Designing an antibody Fv against SdhE

The target is the FAD assembly factor SdhE from Candidatus Deianiraea vastatrix: MDDKVKKLIYQSSHRGCKETDFLLTNFAQENCINMSERELKVYEEFLSENDWDIYNWIVTNSNYEERYSFIIRGIYNNINVQKL

The starting antibody Fv has these heavy and light variable domains: VH: DVQLQESGPSLVKPSQTLSLTCSVTGDSITSGIWSWIRKFPGNRLEYMGFVTSNGYTRYNPSLKSRISITRDTSKNQYYLDLNSVTTEDTATYYCANNVGDYWGQGTLVTVSA VL: DIVLTQSPATLSVTPGNSVSLSCRASQSIRSSLHWYQQKSHESPRLLIKYASTLLSGIPSRFSGSGSGTDFTLSINSVETEDFGMYFCQQLYDLPLTFGGGTKLEIK

The predicted pose of the binder on its target:
Amino acid sequence: MDDKVKKLIYQSSHRGCKETDFLLTNFAQENCINMSERELKVYEEFLSENDWDIYNWIVTNSNYEERYSFIIRGIYNNINVQKL
Amino acid sequence: DVQLQESGPSLVKPSQTLSLTCSVTGDSITSGIWSWIRKFPGNRLEYMGFVTSNGYTRYNPSLKSRISITRDTSKNQYYLDLNSVTTEDTATYYCANNVGDYWGQGTLVTVSA
Amino acid sequence: DIVLTQSPATLSVTPGNSVSLSCRASQSIRSSLHWYQQKSHESPRLLIKYASTLLSGIPSRFSGSGSGTDFTLSINSVETEDFGMYFCQQLYDLPLTFGGGTKLEIK
Repeated sequence: MDDKVKKLIYQSSHRGCKETDFLLTNFAQENCINMSERELKVYEEFLSENDWDIYNWIVTNSNYEERYSFIIRGIYNNINVQKL
Repeated sequence: DVQLQESGPSLVKPSQTLSLTCSVTGDSITSGIWSWIRKFPGNRLEYMGFVTSNGYTRYNPSLKSRISITRDTSKNQYYLDLNSVTTEDTATYYCANNVGDYWGQGTLVTVSA
Repeated sequence: DIVLTQSPATLSVTPGNSVSLSCRASQSIRSSLHWYQQKSHESPRLLIKYASTLLSGIPSRFSGSGSGTDFTLSINSVETEDFGMYFCQQLYDLPLTFGGGTKLEIK
């Protein structure tokens, strides 16, 4: 596994908000290994965002920069499926 | 600059529902997290819960089935309903954006027979 | 629920002296702690985000430090407008919780 991918998975699981810890850990473990170099760069920038902003974007599926869409939509859809 | 202003009754009788309005100016409640927080006599603060622009809510479990937070984006307002109040609900009630970035002036609500 | 314990409950200080206010969490909250000031008849004002980030417009004599469970708000050379209540708030886990406050008063 690439060292950059390992770093991003670690950062995804060590957040300042417990809910985003859980949500980002699952997403990163499932998706980071298959991301393009461009997607990994965007994901790294996404991880620098505020945790309560990230939380709001996920639970509303709104108000995020379009470049983050592949992250937010991926997580949002999982949450809605599990609410059945 | 975001400004928040609480409004509603200052006196509520036990067993009634406490209903408050937060009017927001300088920003739109169509995005973000919008909170209610109260301060009891003796300086104890309690985070009550929040509502998002699309109506998603999270409440303090201590308030469970008694609390409801709603919003009306067309009026740029959000609301607190607290059911079955007792004198222990006497507090100053604040609305706040996010989890406490900007606070309203607060409104004292006294629960008394 | 994560309990925040602030100490001391009251801190008496002569203007010009420096003080430190403590906030201790019942479990690690990493750096997810805000500090607020509340003066008489005013609403709380956010001073410091995420343990150490001073908000724009807050005097540089205020600073925050700590991570994990132990946090400190420092005021270098206290001024008369600094007297009032100080609260910490954890943002790590729901429900969000506040400390009991420290009253900063003139000696």

Numbering is sequential along each chain, and residues labelled heavy or light belong to the antibody. The site has two parts. The light chain meets a charged stretch from target His14 to Asp21, while the heavy chain covers the helix bearing target Tyr55, Asn56, Val59 and Thr60. Both chains touch target Trp52.

All structures and binding effects here are predictions from computer-built interfaces, not measurements. Each trial modifies the incumbent, the best design so far.

Trial 1. What does heavy G32Y/light R30S do?

Result: Predicted affinity falls sharply. Light Arg30 lies against target His14, hydrogen-bonds to the target Arg15 backbone and forms a salt bridge with target Asp21. Serine probably lacks the reach for this loop, and tyrosine may crowd target Asn56, which heavy Gly32 only grazes. The variant cannot be placed reliably, so both explanations are inferences.

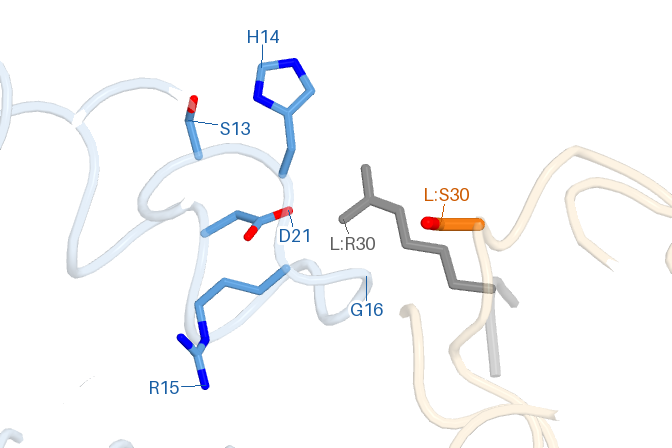
Light R30S beside target His14, Arg15 and Asp21, with the old side chain gray, the new one orange and target residues blue. Only one of the repeated predictions is pictured each time, with dashes for its possible hydrogen bonds; the discussion ignores those that don't recur across predictions.

Trial 2. How does heavy V99I/light R30Y fare?

Result: It ranks far lower. Heavy Val99 touches target Trp52, and isoleucine preserves its hydrophobic character. Replacing flexible, positive light Arg30 with a neutral ring is the larger chemical change, but there is no dependable structure to show which matters.

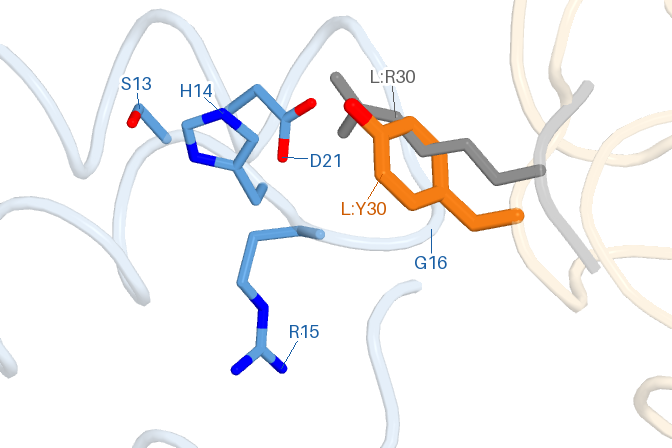
Light R30Y beside target His14, Arg15 and Asp21.

Trial 3. What follows from heavy I33Y/light Y50N?

Result: Predicted binding is much weaker. In the incumbent, heavy Ile33 rests on target Asn56, and light Tyr50 touches and hydrogen-bonds to target Asn50. The new contacts are uncertain: the shorter asparagine may not reach, or the added tyrosine may fit poorly.

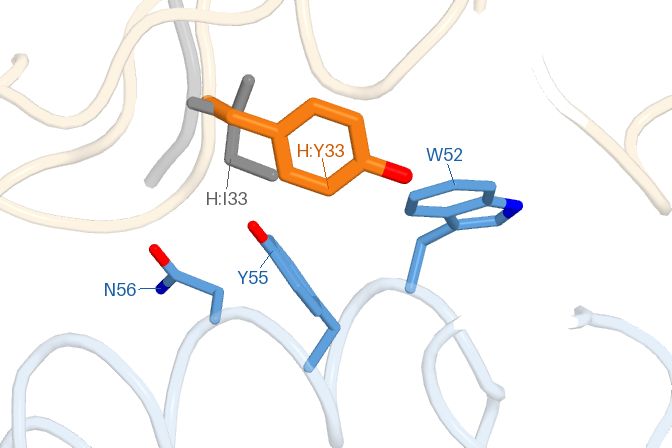
Heavy I33Y near target Trp52, Tyr55 and Asn56.

Trial 4. Where does heavy V99Y/light S32Y rank?

Result: It comes out far behind in the prediction. Heavy Val99 sits against target Trp52, and light Ser32 hydrogen-bonds to the backbone of target Gly16. Large rings could overcrowd either spot, though the modelling settles on no clear arrangement.

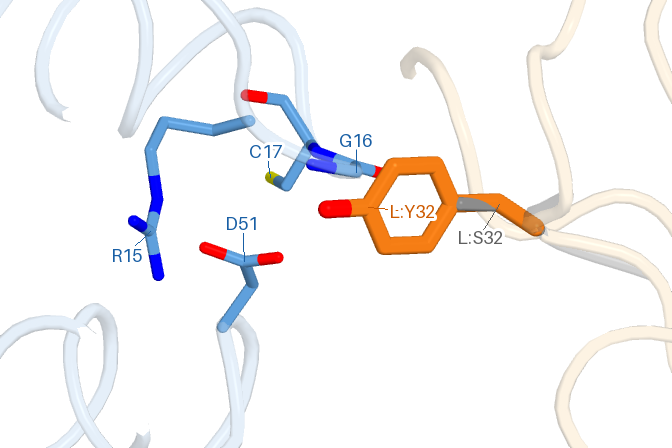
Light S32Y overlaid on the earlier pose, near target Arg15, Gly16 and Cys17.

Trial 5. What is the effect of light Y50K/L96F?

Result: Predicted affinity falls steeply. Lysine removes the ring and hydroxyl that meet target Asn50, while phenylalanine adds rigid bulk where light Leu96 touches target Trp52. Either could be costly, and the variant's placement is unresolved.

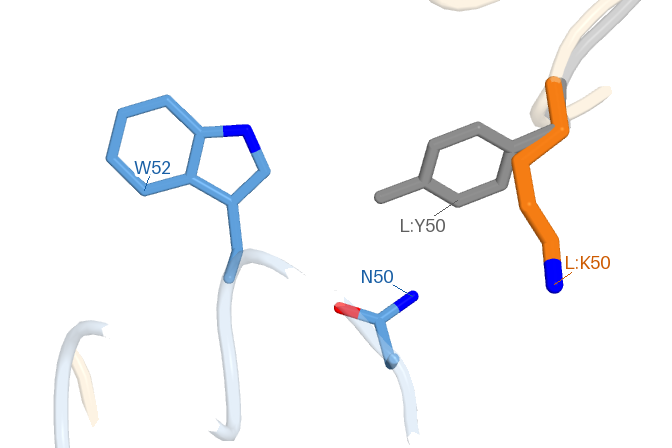
Light Y50K overlaid on the earlier pose, near target Asn50 and Trp52.

Trial 6. How does heavy G32D/S53Y compare?

Result: The pair ranks much lower. Heavy Gly32 and Ser53 only brush target Asn56 and Thr60, respectively, so lost contacts explain little. A buried charge or an ill-fitting ring is possible, but no trustworthy structure emerges.

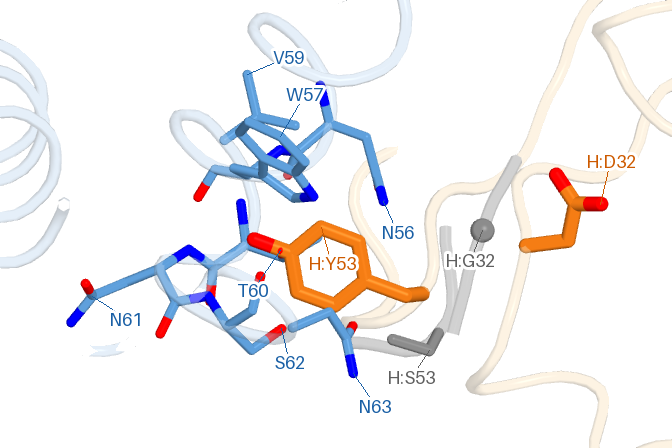
Heavy G32D/S53Y overlaid on the earlier pose, near target Asn56, Thr60 and Asn63.

Trial 7. What happens with heavy T30L/Y56V?

Result: Predicted binding is weaker. Heavy Thr30 hardly meets target Asn63, whereas heavy Tyr56 lies against target Tyr55 and Val59 and hydrogen-bonds to the former. Valine has neither the reach nor the hydroxyl, a plausible cost, although the new geometry is uncertain.

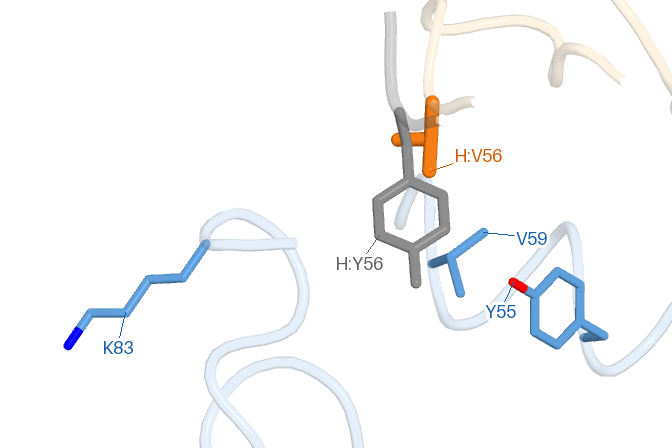
Heavy Y56V near target Tyr55, Val59 and Lys83.

Trial 8. What does heavy R58A/light R30S do?

Result: The variant comes out far behind in the prediction. Heavy Arg58 forms a salt bridge with target Glu19 and a hydrogen bond with target Tyr55. Removing it along with light Arg30 may leave too little reach and positive charge near target Glu19 and Asp21. No reliable complex is available to check this.

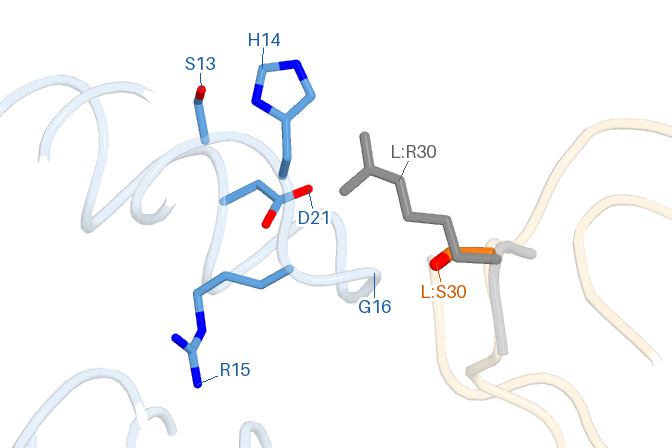
Light R30S near target His14, Arg15 and Asp21.

Trial 9. How does heavy I33F/light D93S fare?

Result: Predicted affinity rises, and this variant replaces the starting design as the incumbent. Heavy Phe33 meets target Trp52, whereas isoleucine met target Asn56, suggesting useful aromatic packing. Light Ser93 still touches target Lys18 but gives up the salt bridge. Elsewhere, heavy Tyr56 gains contact with target Val81 and light Leu94 with target Glu19, while light Tyr92 loses its hydrogen bond to target Asp21. Neither substitution can be credited alone.

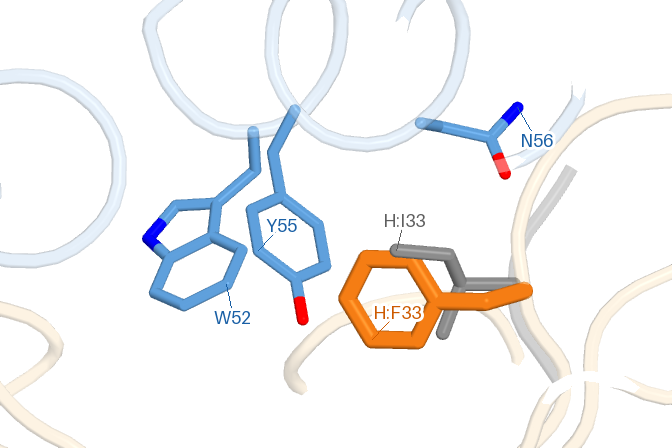
Heavy I33F near target Trp52, Tyr55 and Asn56.

Trial 10. What follows from heavy T30R/T52I?

Result: It ranks far lower. Heavy Thr30 skims target Asn63, and heavy Thr52 sits against target Thr60. A long, charged arginine or a larger, nonpolar isoleucine may suit this polar edge poorly, but their contacts cannot be assigned.

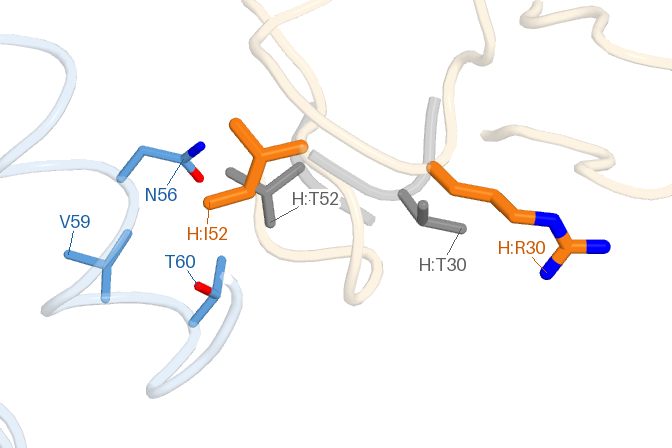
Heavy T30R/T52I near target Asn56, Val59 and Thr60.

Trial 11. What is the effect of light R30L/Y92I?

Result: Predicted binding is far weaker. Leucine cannot reproduce the side-chain hydrogen bond from light Arg30 to the target Arg15 backbone. Isoleucine probably covers target Gly16, Cys17 and Lys18 less well than the flat ring of light Tyr92. How the variant would sit remains unclear.

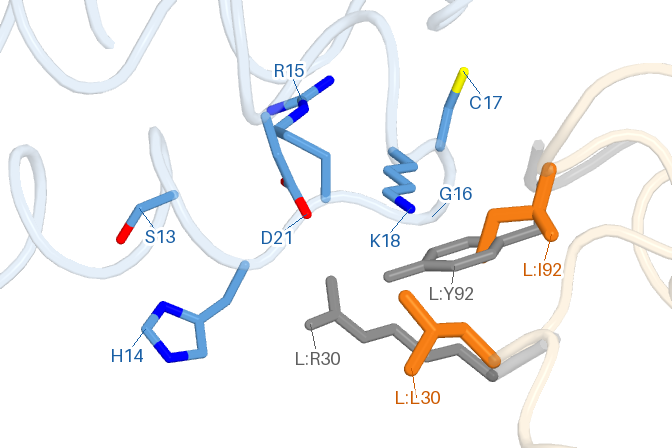
Light R30L/Y92I overlaid on the earlier pose, near target Arg15, Gly16, Lys18 and Asp21.

Trial 12. Where does heavy V99I/light R30K rank?

Result: It ranks higher, and both substitutions are carried forward. Heavy Ile99 stays against target Trp52. Light Lys30 keeps the hydrogen bond to the target Arg15 backbone but loses the contacts with target His14 and Asp21, so that salt bridge appears dispensable. Target Asn56 gains a hydrogen bond from the heavy Gly32 backbone and contact with heavy Phe33. Heavy V99I also appears in trial 2, which points to light Tyr30 as the liability there, although the incumbents differ.

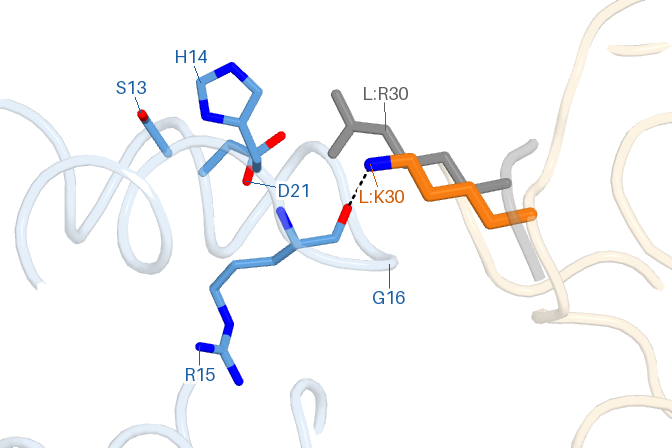
Light R30K beside target His14, Arg15 and Asp21.

Trial 13. What happens with heavy S53Q/light S31G?

Result: The pair comes out ahead in the prediction and joins the incumbent. Heavy Ser53 has no consistent target contact, whereas the longer glutamine lies against target Thr60 and hydrogen-bonds to target Asn56, Thr60 and Ser62. An amide, both donor and acceptor, seems well matched to this polar patch. Heavy Asn54 also shifts its hydrogen bond from the backbone of target Val59 to that of Thr60. Light position 31 has no lasting contact before or after, though glycine could contribute indirectly.

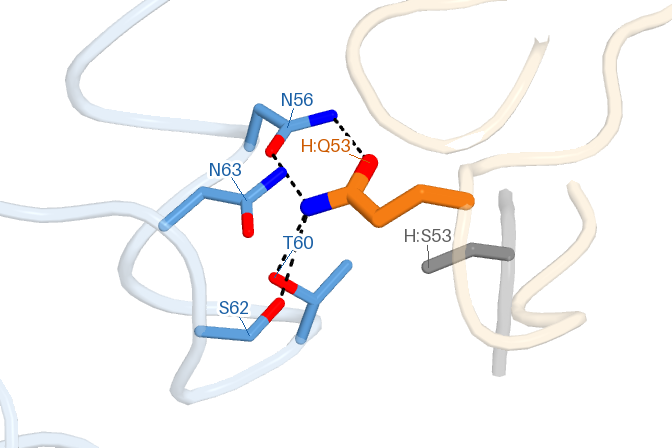
Heavy S53Q near target Asn56, Thr60 and Ser62.

Trial 14. How does heavy N54G/Y56T compare?

Result: Predicted affinity falls a long way. Glycine removes the side chain at the target Thr60 backbone, and threonine is probably too short to span target Tyr55, Val59 and Val81 as heavy Tyr56 does. This echoes trial 7, again without a dependable structure.

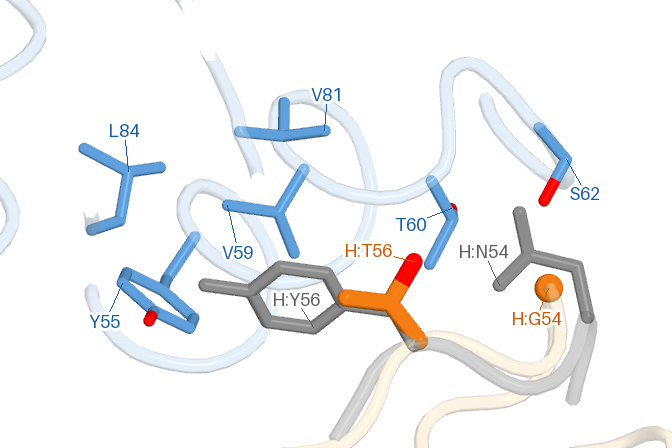
Heavy N54G/Y56T overlaid on the earlier pose, near target Tyr55, Val59, Thr60 and Val81.

Trial 15. What does light K30P/L94W do?

Result: Predicted binding is much weaker. Light Pro30 touches target Gly16 but loses lysine's hydrogen bond to target Arg15. Light Trp94 keeps its backbone bond to target Glu19 yet, despite its size, loses leucine's packing against target Glu19 and Trp52. The bond from heavy Gly32 to target Asn56 also disappears, so the cost may be spread across the interface.

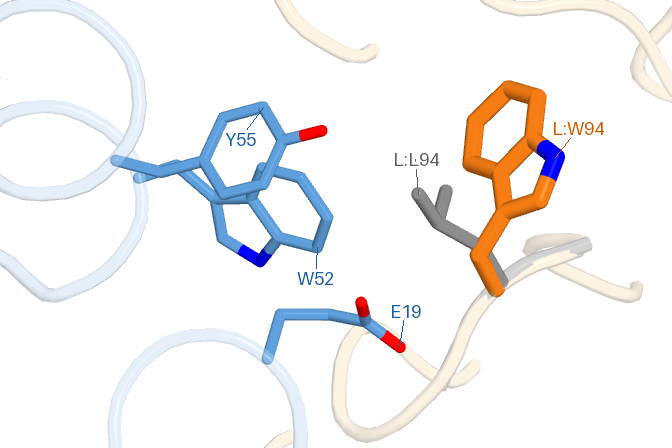
Light L94W near target Glu19, Trp52 and Tyr55.

Trial 16. How does heavy S31L/light Y92G fare?

Result: It ranks lower. Heavy Leu31 rests on target Asn63, which serine only grazes. Light Gly92 keeps the backbone bond to target Lys18 but gives up the ring's packing across target Gly16 to Lys18. Light Lys30 switches its hydrogen bond from target Arg15 to His14, and light Tyr50 gains packing against target Asn50. Heavy Thr30 and Asn54 lose their bonds to target Asn63 and Thr60, respectively. The losses apparently outweigh the gains.

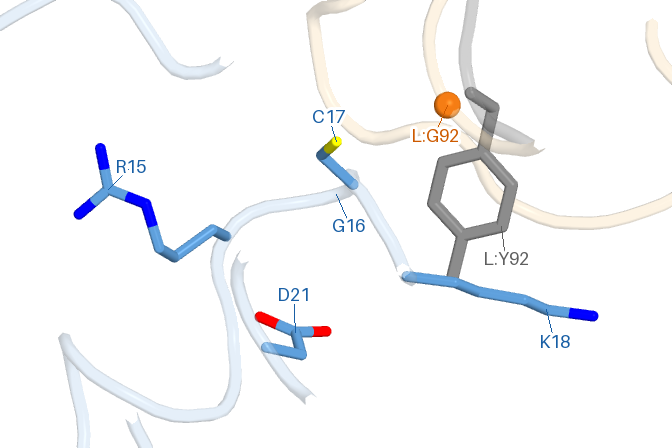
Light Y92G near target Gly16, Cys17 and Lys18.

Trial 17. What follows from heavy N54S/light L96D?

Result: The variant comes out far behind in the prediction. Aspartate puts a charge where light Leu96 offers target Trp52 a hydrophobic surface, and serine may fall short of the target Thr60 backbone. Both ideas are tentative because the placement is uncertain.

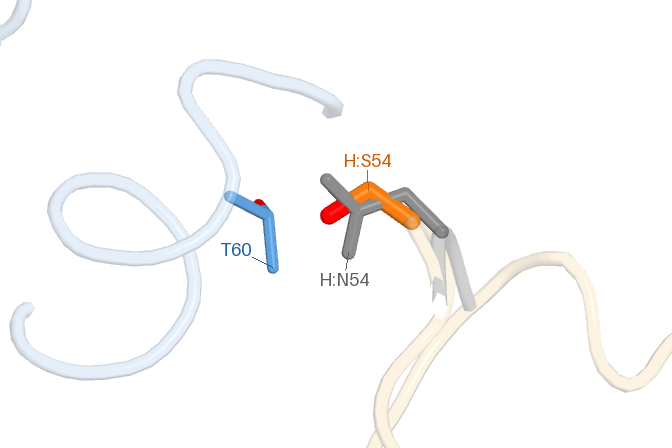
Heavy N54S overlaid on the earlier pose, near target Thr60.

Trial 18. What is the effect of heavy I99F/light S93K?

Result: Predicted affinity falls sharply. Heavy Phe99 touches target Glu19 and Tyr55 as well as Trp52, but the antibody sits differently, and light Lys93 loses serine's contact with target Lys18. The larger ring may force the shift, or the lysines may repel each other.

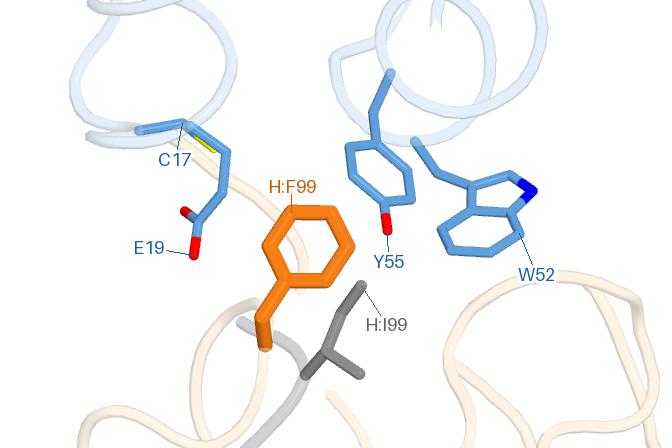
Heavy I99F near target Glu19, Trp52 and Tyr55, with the old binder overlaid on the new pose.

The best design comes from trial 13 and ranks far higher than the start, with a confidently predicted interface. It carries heavy I33F/S53Q/V99I and light R30K/S31G/D93S.

Its sequence is: VH: DVQLQESGPSLVKPSQTLSLTCSVTGDSITSGFWSWIRKFPGNRLEYMGFVTQNGYTRYNPSLKSRISITRDTSKNQYYLDLNSVTTEDTATYYCANNIGDYWGQGTLVTVSA VL: DIVLTQSPATLSVTPGNSVSLSCRASQSIKGSLHWYQQKSHESPRLLIKYASTLLSGIPSRFSGSGSGTDFTLSINSVETEDFGMYFCQQLYSLPLTFGGGTKLEIK

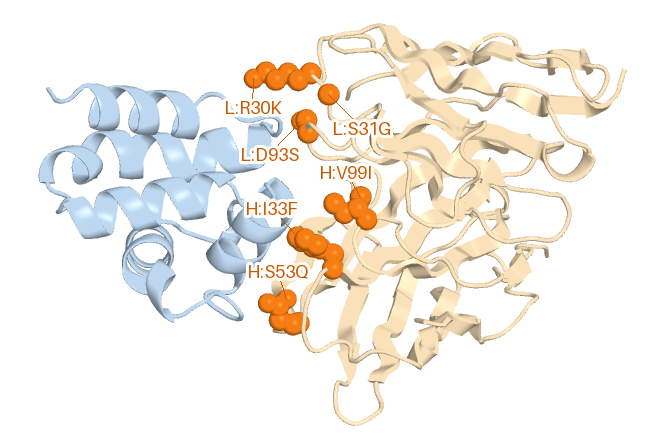
The whole final complex, with the target pale blue, the binder pale orange and side chains that differ from the start as orange spheres.

Because the substitutions come in pairs, preferences at single positions are inferred. The predictions favor a hydrophobic enclosure for target Trp52, made of aromatic heavy Phe33 and aliphatic heavy Ile99, light Leu94 and light Leu96. They also favor broad rings on either side, with heavy Tyr56 over target Tyr55, Val59 and Val81, and light Tyr92 over target Gly16 to Lys18.

At the polar edges, the predictions favor hydrogen bonding with suitable reach: heavy Gln53 and Asn54 around target Thr60, heavy Arg58 at target Tyr55, light Tyr50 at target Asn50 and small light Ser32 at target Gly16. Light position 30 does best with a long, positive side chain that reaches the target Arg15 backbone, while the starting salt bridges to target Lys18 and Asp21 can be given up.

The changes to avoid, as far as these predictions go, are aromatic rings at heavy 99 or light 32, 94 and 96, a negative charge at light 96, a neutral residue at light 30, and shorter replacements for heavy Tyr56 or light Tyr92.